Shaping an antibody against a Chryseobacterium tissue inhibitor of metalloproteinase

An aspartate stands out on this target, a tissue inhibitor of metalloproteinase from Chryseobacterium, because it places a negative charge near a hydrophobic loop. The binder facing it is an antibody Fv. Every structure and every shift in binding described here comes from computation, not measurement.

Target sequence: MKYLFLILFSAIGIQCTVKNETAYFDHRFVVIDAKIFKIEEKSNMIVYHFKNTKLAGIFASEKKCDQSLKSWKKIKLNKSYKLILSPMIIANTRASAFDITINGDFIWSSDMKEKYYDNCNNVCGNKIYEIK

Starting binder: VH: DVQLQESGPSLVKPSQTLSLTCSVTGDSITSLEWSWIRKFPGNRLEYMGYVNRSGAVYYNPSLKSRISITRDTSKNQYYLDLNSVTTEDTATYYCANFLGEYWGQGTLVTVSA VL: DIVLTQSPATLSVTPGNSVSLSCRASQSIDDYLHWYQQKSHESPRLLIKYASTRLSGIPSRFRGRGRGTRFRLSINSVETEDFGMYFCQQLYTLPPTFGGGTKLEIK

The two are predicted to dock like this:
């Protein structure tokens, strides 16, 4: 059985992990405690830069996302959050030059020092679901 | 059960744009990473690019100025556009998820005057 | 780009005998190596992911091993349905590249 979690916002992606070895890579989430220190608003995306003592990273969120749940809180610059991140599926992004774009918005390139993450599962537009 | 189906023209003239559609059933296209791969005469496989779960795209640098990969999540489809084709773009084109677990049947596209 | 060199280019075998197919990477790719089978007029079929993990429904006669730069796919007691092309693919870095293939044919 291939696992693809149904992610409910009240049950954010982390508790949707299925214990099936064949689906192991499809459930790679990492929780990183980090400060959001830069926010770039693009045409369609909001690009978040974050860091802690071990790393710096980038993810993007669509501006148009469903924020109807009252549990979403507005993201504050220079505040630390627990980020539920989806790493890139490829192991080594530094071997060749390439860019990541979404809907024409430049997000990241392989020569930048920050590590790119494919998604932040507890961020929706300008809001975050805070976990303890 | 995830299934993929390529559709589009089988014949394209040089200098035109090759446009293909991959229709996905059995899962949402936002659940996986989706690729375009082509196989040339002589059995050489070339990875063209992929779109991730958030809609971010990667293009093989060999194709960067000519390739576009897009998706429509409401139709559960993703697309390949390859501009300015030549006879060297004649190949069988496949859609597949990034990890290669699911493949379409492939569609032969011939570029000929 | 990481080059994958497959050998031999063609392997002739009588059904019932065992074979081993080679894939060599131009640099270490750890275990990020997939094996595919492609029969005539069919799409590639993923057999082995991450060097050694067989996909569900793949017969146990298929066995993958290797790490780093040298990888092998073994087929114990080849059956008539096994004839066709075999490709390796690395997913260590972008672009994910393929080997040139090994044709497995009846002797």
């Amino acid at each position: 059985m291939k696992y693809l979690f149904l992610i409910l916002f009240s049950a954010i992606g982390i508790q949707c992990t299925v214990k099936n070895e064949t689906a192991y890579f499809d459930h790679r989430f990492v929780v990183i405690d980090a400060k959001i220190f830069k926010i770039e608003e693009k045409s369609n995306m909001i690009v978040y830069h974050f860091k802690n003592t071990k790393l710096a990273g980038i993810f993007a969120s669509e501006k148009k996302c469903d924020q109807s749940l009252k549990s979403w809180k507005k993201i504050k610059l220079n505040k630390s959050y627990k980020l539920i991140l989806s790493p890139m599926i490829i192991a080594n992004t530094r071997a060749s030059a390439f860019d990541i774009t979404i809907n024409g918005d430049f997000i990241w390139s392989s020569d930048m020092k920050e590590k790119y993450y494919d998604n932040c599962n507890n961020v929706c537009g300008n809001k975050i679901y805070e976990i303890k | 059960d995830v299934q993929l189906q390529e559709s589009g023209p089988s014949l394209v003239k040089p200098s035109q744009t090759l446009s293909l559609t991959c229709s996905v059933t059995g899962d949402s296209i936002t659940s996986l990473e989706w690729s375009w791969i082509r196989k040339f005469p002589g059995n050489r496989l070339e990875y063209m690019g992929y779109v991730n779960r958030s809609g971010a795209v990667y293009y093989n640098p060999s194709l960067k100025s000519r390739i576009s990969i897009t998706r429509d999540t409401s139709k559960n489809q993703y697309y390949l556009d390859l501009n300015s084709v030549t006879t060297e773009d004649t190949a069988t084109y496949y859609c597949a998820n990034f990890l290669g677990e699911y493949w379409g049947q492939g569609t032969l596209v011939t570029v000929s005057a | 780009d990481i080059v994958l060199t497959q050998s031999p280019a063609t392997l002739s075998v009588t059904p019932g005998n065992s074979v081993s197919l080679s894939c060599r990477a131009s640099q270490s790719i750890d275990d990020y190596l997939h094996w595919y089978q492609q029969k005539s007029h069919e799409s590639p079929r993923l057999l082995i992911k991450y060097a050694s993990t067989r996909l569900s429904g793949i017969p146990s006669r298929f066995r993958g091993r290797g790490r780093g730069t040298r990888f092998r796919l073994s087929i114990n007691s080849v059956e008539t349905e096994d004839f066709g092309m075999y490709f390796c693919q690395q997913l260590y870095t972008l672009p994910p590249t393929f080997g040139g293939g090994t044709k497995l044919e009846i002797k």

H: and L: mark the binder's heavy and light chains, and unprefixed residues belong to the target. Numbering is sequential along each chain.

At the start, Asp118 hydrogen-bonds with H:Asn52 and, through its backbone, with H:Ser54, while the similarly charged H:Glu33 lies close by. H:Phe98, H:Leu99 and L:Leu94 together cover Ile89 and Ile90. Each round alters the incumbent, the best design so far.

Round 1 combines H:S31M, H:G55M and L:Y92Q. H:Ser31 has no steady partner, H:Gly55 grazes Thr101 and Ile102, and L:Tyr92 in CDR-L3 rests against Ala91 and Asn92, sharing a backbone hydrogen bond with the latter. This form is predicted to grip the target far less tightly. No reliable pose emerges, so the cause stays open.

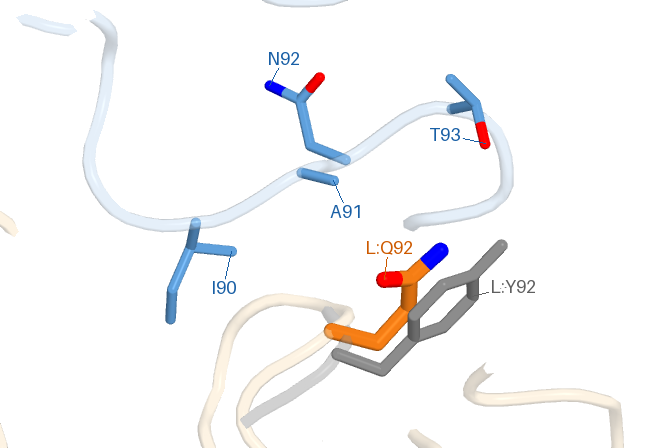
L:Y92Q beside Ile90, Ala91, Asn92 and Thr93, with the old side chain gray, the new one orange and target residues blue. The close-ups each come from a single predicted structure, whose polar contacts are dashed; the text counts only contacts that most of the models share.

Round 2 makes H:N52A in CDR-H2, removing the amide that bonds to Asp118. Once it is introduced, predicted binding becomes tighter, and this design becomes the incumbent. H:Ala52 only brushes Asp118, but the pose shifts: H:Ser54 now bonds to the aspartate's side chain, and H:Glu33 no longer sits near its charge. That arrangement may outweigh the light-chain contacts lost at Ala91 and Asn92.

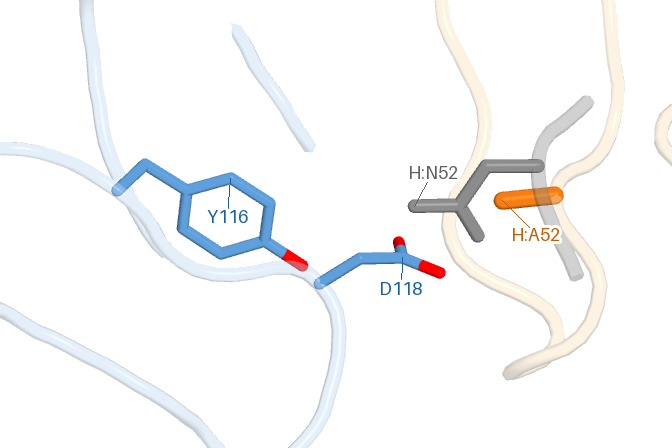
H:N52A with Tyr116 and Asp118.

Round 3 logs H:E33Q, H:R53Q and H:F98K. H:Glu33 in CDR-H1 leans on Ile89, H:Arg53 skims Asp118, and H:Phe98 in CDR-H3 covers both isoleucines. Predicted affinity: worsened. H:Gln33 grazes Asp118, H:Gln53 meets Asn119, and H:Lys98 forms a salt bridge with Asp118 but leaves Ile90. H:Leu99 also loses Ile89, so thinner hydrophobic coverage may be the cost.

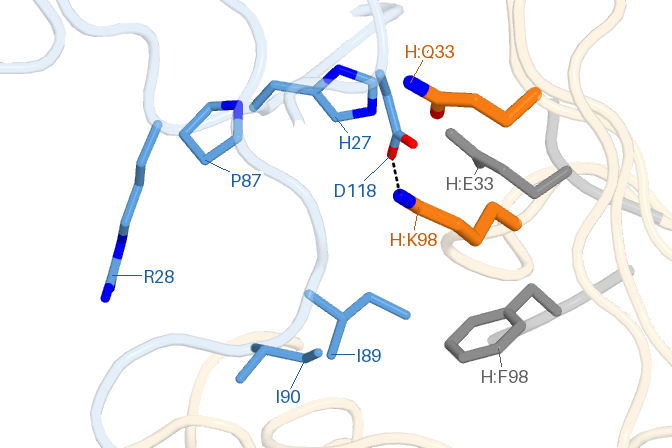
H:F98K and H:E33Q near Ile89, Ile90 and Asp118.

Round 4 joins H:L32R and H:A52S to H:F98K. H:Leu32 has no steady contact, H:Ala52 brushes Asp118, and H:Phe98 lies on the isoleucines. This form is expected to hold the target less tightly. The new arginine and serine make only glancing contacts, while the lysine pairs with Asp118 and covers neither isoleucine. The same trade is suspect, though the changes cannot be separated.

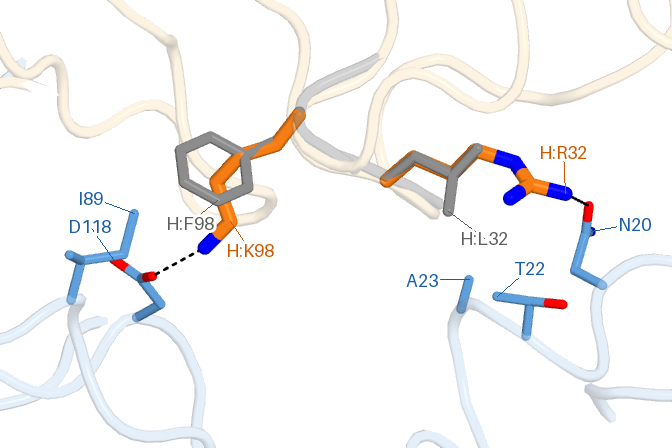
H:F98K and H:L32R near Thr22, Ala23, Ile89 and Asp118, with the old binder overlaid on the new pose.

Round 5 tries H:S54G, removing a serine that bonds to both the backbone and side chain of Asp118. With it in place, modelled binding is neither appreciably tighter nor weaker, and the incumbent stays. H:Gly54 makes a backbone-to-backbone hydrogen bond with Asp118 and H:Ala52 settles against that residue, but H:Glu33 again approaches its charge. Gains and losses plausibly cancel.

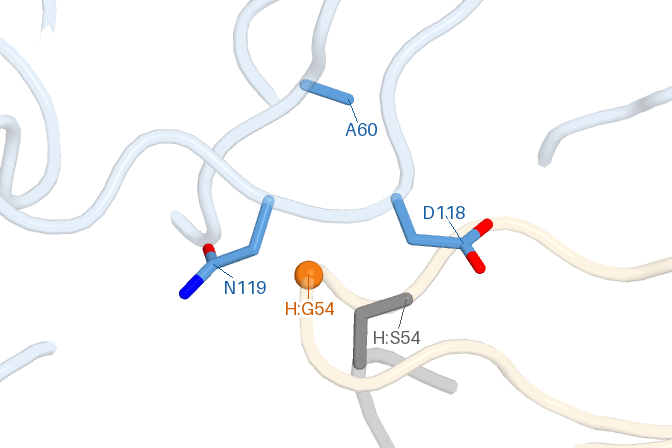
H:S54G with Ala60, Asp118 and Asn119.

Round 6 logs H:E33Q, H:S54G and L:P96V. The glutamate touches Ile89, the serine holds Asp118, and the CDR-L3 proline has no steady partner. Predicted affinity: much worsened. All three replacements merely skim the target, although H:Arg71 gains a salt bridge to Glu62. Losing proline's rigidity might disturb its loop, but that change is not tested alone.

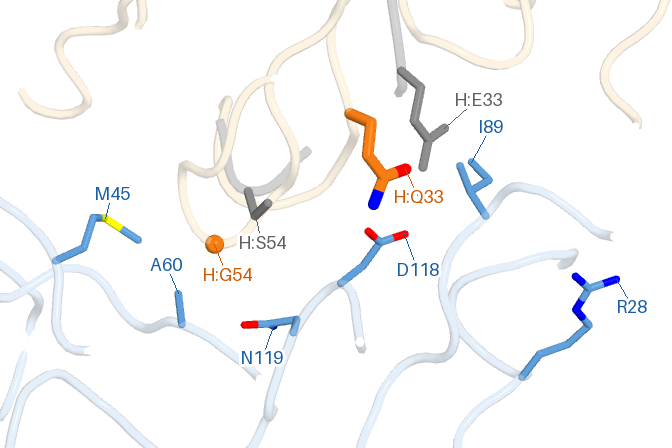
H:S54G and H:E33Q near Ala60, Ile89, Asp118 and Asn119.

Round 7 brings H:Y59G, L:L91F and L:L94E. H:Tyr59 grazes Thr101 and L:Leu91 grazes Ile90, while L:Leu94 nestles against Ile90 and target Phe98, its backbone bonding to Ser96. This form is predicted to grip far less tightly. Its placement is uncertain, but a carboxylate in leucine's hydrophobic niche is a plausible liability.

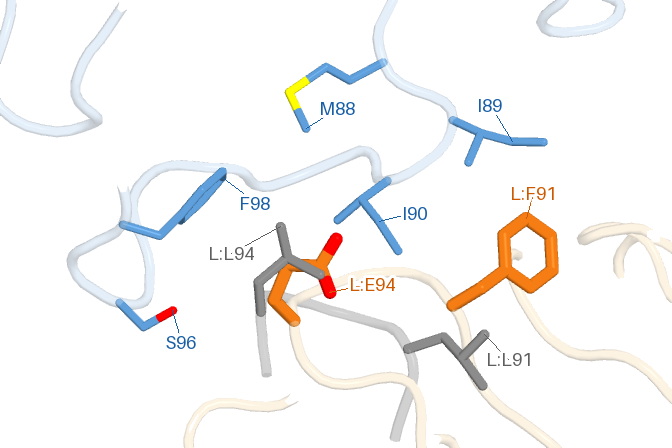
L:L94E and L:L91F near Ile90, Ser96 and target Phe98.

Round 8 makes H:A56L, H:Y58K and H:F98I, whose original residues contact Ile102, target Phe98 and the isoleucine pair, respectively. Once these are introduced, the design becomes a far weaker binder in the prediction. There is no dependable pose to inspect, though reshaping so much nonpolar packing at once could spoil the fit.

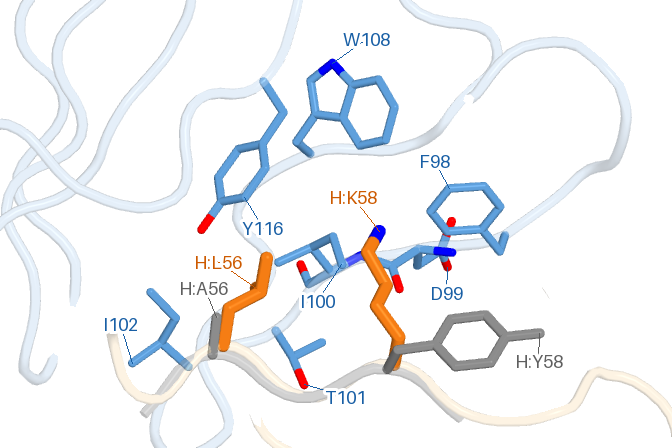
H:A56L and H:Y58K near target Phe98, Ile102 and Tyr116, with the variant overlaid on the earlier pose.

Round 9 logs H:F98K alone, replacing the ring over Ile89 and Ile90. Computed affinity: much worsened. The lysine keeps Ile89 and bridges to Asp118, but loses Ile90, and H:Ser54 lets go of the aspartate's side chain. A salt bridge, whose charges must shed water to meet, apparently cannot repay the lost aromatic packing.

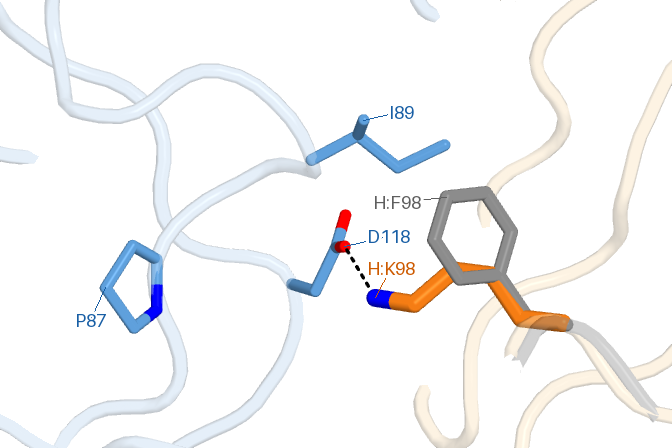
H:F98K with Pro87, Ile89 and Asp118, with the old binder overlaid on the new pose.

Round 10 combines H:Y50F, H:S54T and L:Y32W. H:Tyr50 lightly touches Met88 and Ile89, H:Ser54 bonds to Asp118, and L:Tyr32 brushes Ala91. This form is expected to grip far less tightly. Each swap looks conservative, and without a trustworthy pose the contacts offer no explanation.

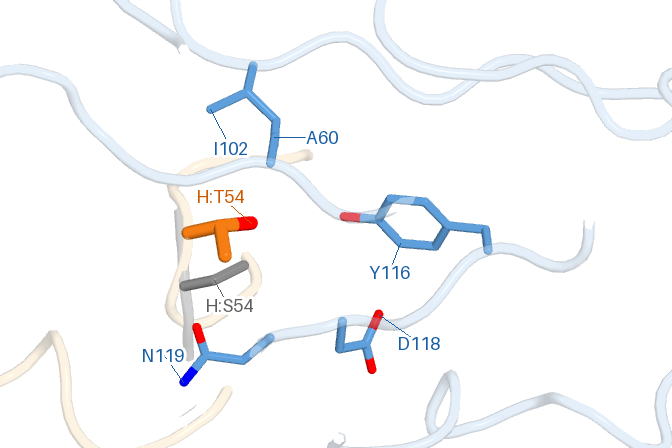
H:S54T near Tyr116, Asp118 and Asn119.

Round 11 tries H:A52H, H:S54H and L:T93M. The alanine skims Asp118 and the serine bonds to it, while L:Thr93 bonds to the Asn92 backbone and touches Ala95. With these in place, predicted binding becomes far weaker. No clear pose results. The histidines may crowd Asp118, and methionine lacks threonine's hydrogen-bonding hydroxyl.

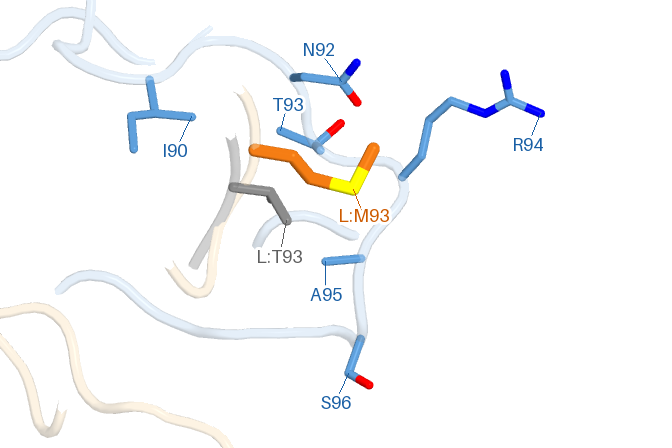
L:T93M near Asn92, Ala95 and Ser96.

Round 12 logs H:E33Q alone, turning the acid that rests on Ile89 into a neutral amide. Predicted affinity: much worsened. The complex cannot be placed with confidence, leaving the large cost of this modest change unexplained.

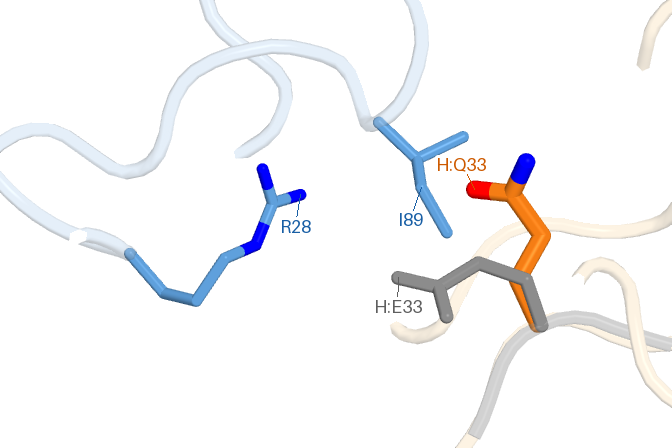
H:E33Q with Arg28 and Ile89, with the variant overlaid on the earlier pose.

Round 13 combines H:E33Q, H:A52N and H:S54G, restoring the original asparagine. The outgoing glutamate contacts Ile89, the alanine brushes Asp118, and the serine bonds to it. This form is predicted to hold the target less tightly. Yet all three new residues hydrogen-bond to Asp118, and H:Asn52 also reaches Tyr116. These contacts do not explain the decline, although it agrees with round 2's preference for alanine.

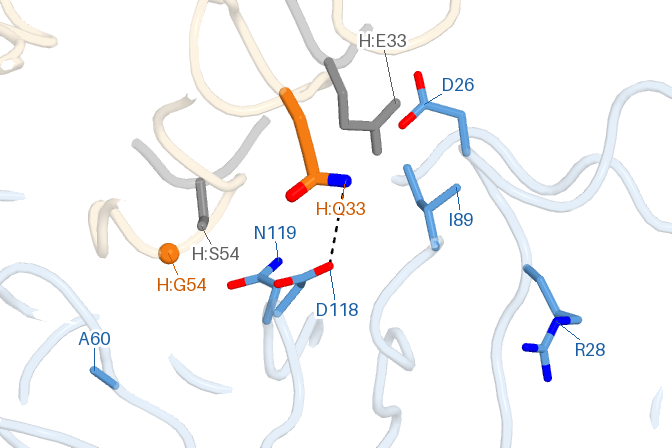
H:S54G and H:E33Q near Asp26, Arg28, Ile89 and Asp118.

Round 14 combines H:E33Q, H:R53Q and H:S54G. Again the glutamate contacts Ile89 and the serine bonds to Asp118, which the arginine only skims. Once these are introduced, predicted binding becomes far tighter, and this design becomes the incumbent. H:Gln33 keeps Ile89 while bonding to Asp118, H:Gln53 lies against Asn119, and H:Gly54 bonds to the Asp118 backbone. In the shifted pose, H:Tyr50 also bonds to Asp118 and H:Ala52 presses against it, while H:Ala56 leaves Ile102. The changes seem to cooperate in forming a neutral pocket around the aspartate, and none can take sole credit.

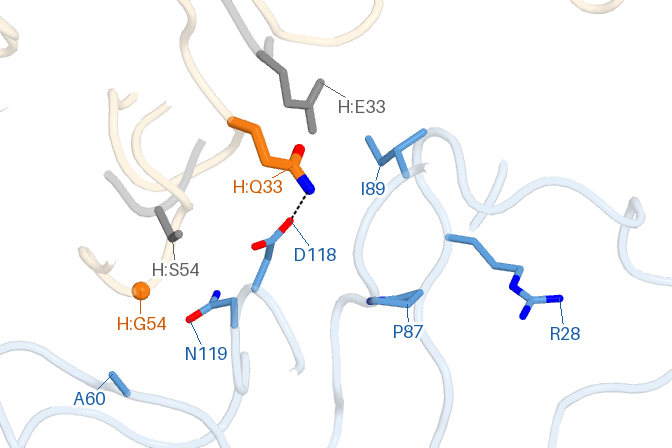
H:S54G and H:E33Q near Pro87, Ile89, Asp118 and Asn119.

The best design overall is that of round 14, carrying H:E33Q, H:N52A, H:R53Q and H:S54G. It is predicted to bind far better than the start.

Final binder: VH: DVQLQESGPSLVKPSQTLSLTCSVTGDSITSLQWSWIRKFPGNRLEYMGYVAQGGAVYYNPSLKSRISITRDTSKNQYYLDLNSVTTEDTATYYCANFLGEYWGQGTLVTVSA VL: DIVLTQSPATLSVTPGNSVSLSCRASQSIDDYLHWYQQKSHESPRLLIKYASTRLSGIPSRFRGRGRGTRFRLSINSVETEDFGMYFCQQLYTLPPTFGGGTKLEIK

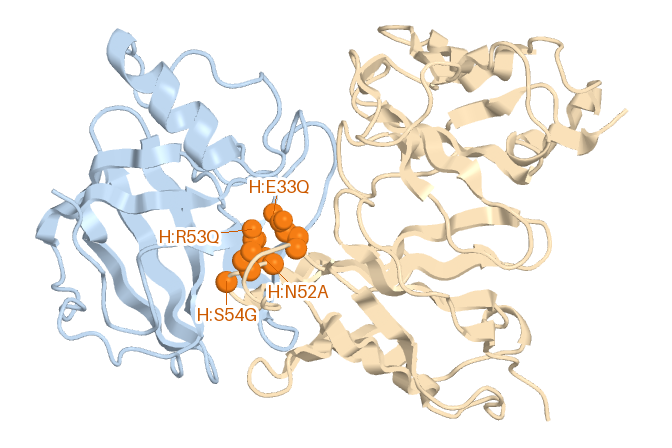
The whole final complex, with the target pale blue, the binder pale orange and side chains that differ from the start as orange spheres.

The predictions favor meeting Asp118 with neutral hydrogen-bond donors, H:Gln33 and H:Tyr50, alongside the small H:Ala52 and H:Gly54, with H:Gln53 against Asn119. Treat these as a set: H:E33Q alone is strongly unfavorable, and H:S54G alone makes little difference.

They also favor keeping hydrophobic side chains on the nonpolar patch: H:Phe98 over Ile89 and Ile90, H:Leu99 on Ile89, and L:Leu94 and H:Tyr58 against target Phe98. L:Tyr92 and L:Thr93 add packing and hydrogen bonds from Ala91 to Ser96. Salt bridges from H:Arg71 to Glu62 and L:Lys49 to Asp26 appear in the final model, though their worth is untested.

The predictions argue against trading H:Phe98 for a charge or keeping asparagine at heavy position 52. More tentatively, since the evidence comes from combined changes, they discourage bulk at heavy positions 52 and 54 and charged replacements for L:Leu94 or H:Tyr58.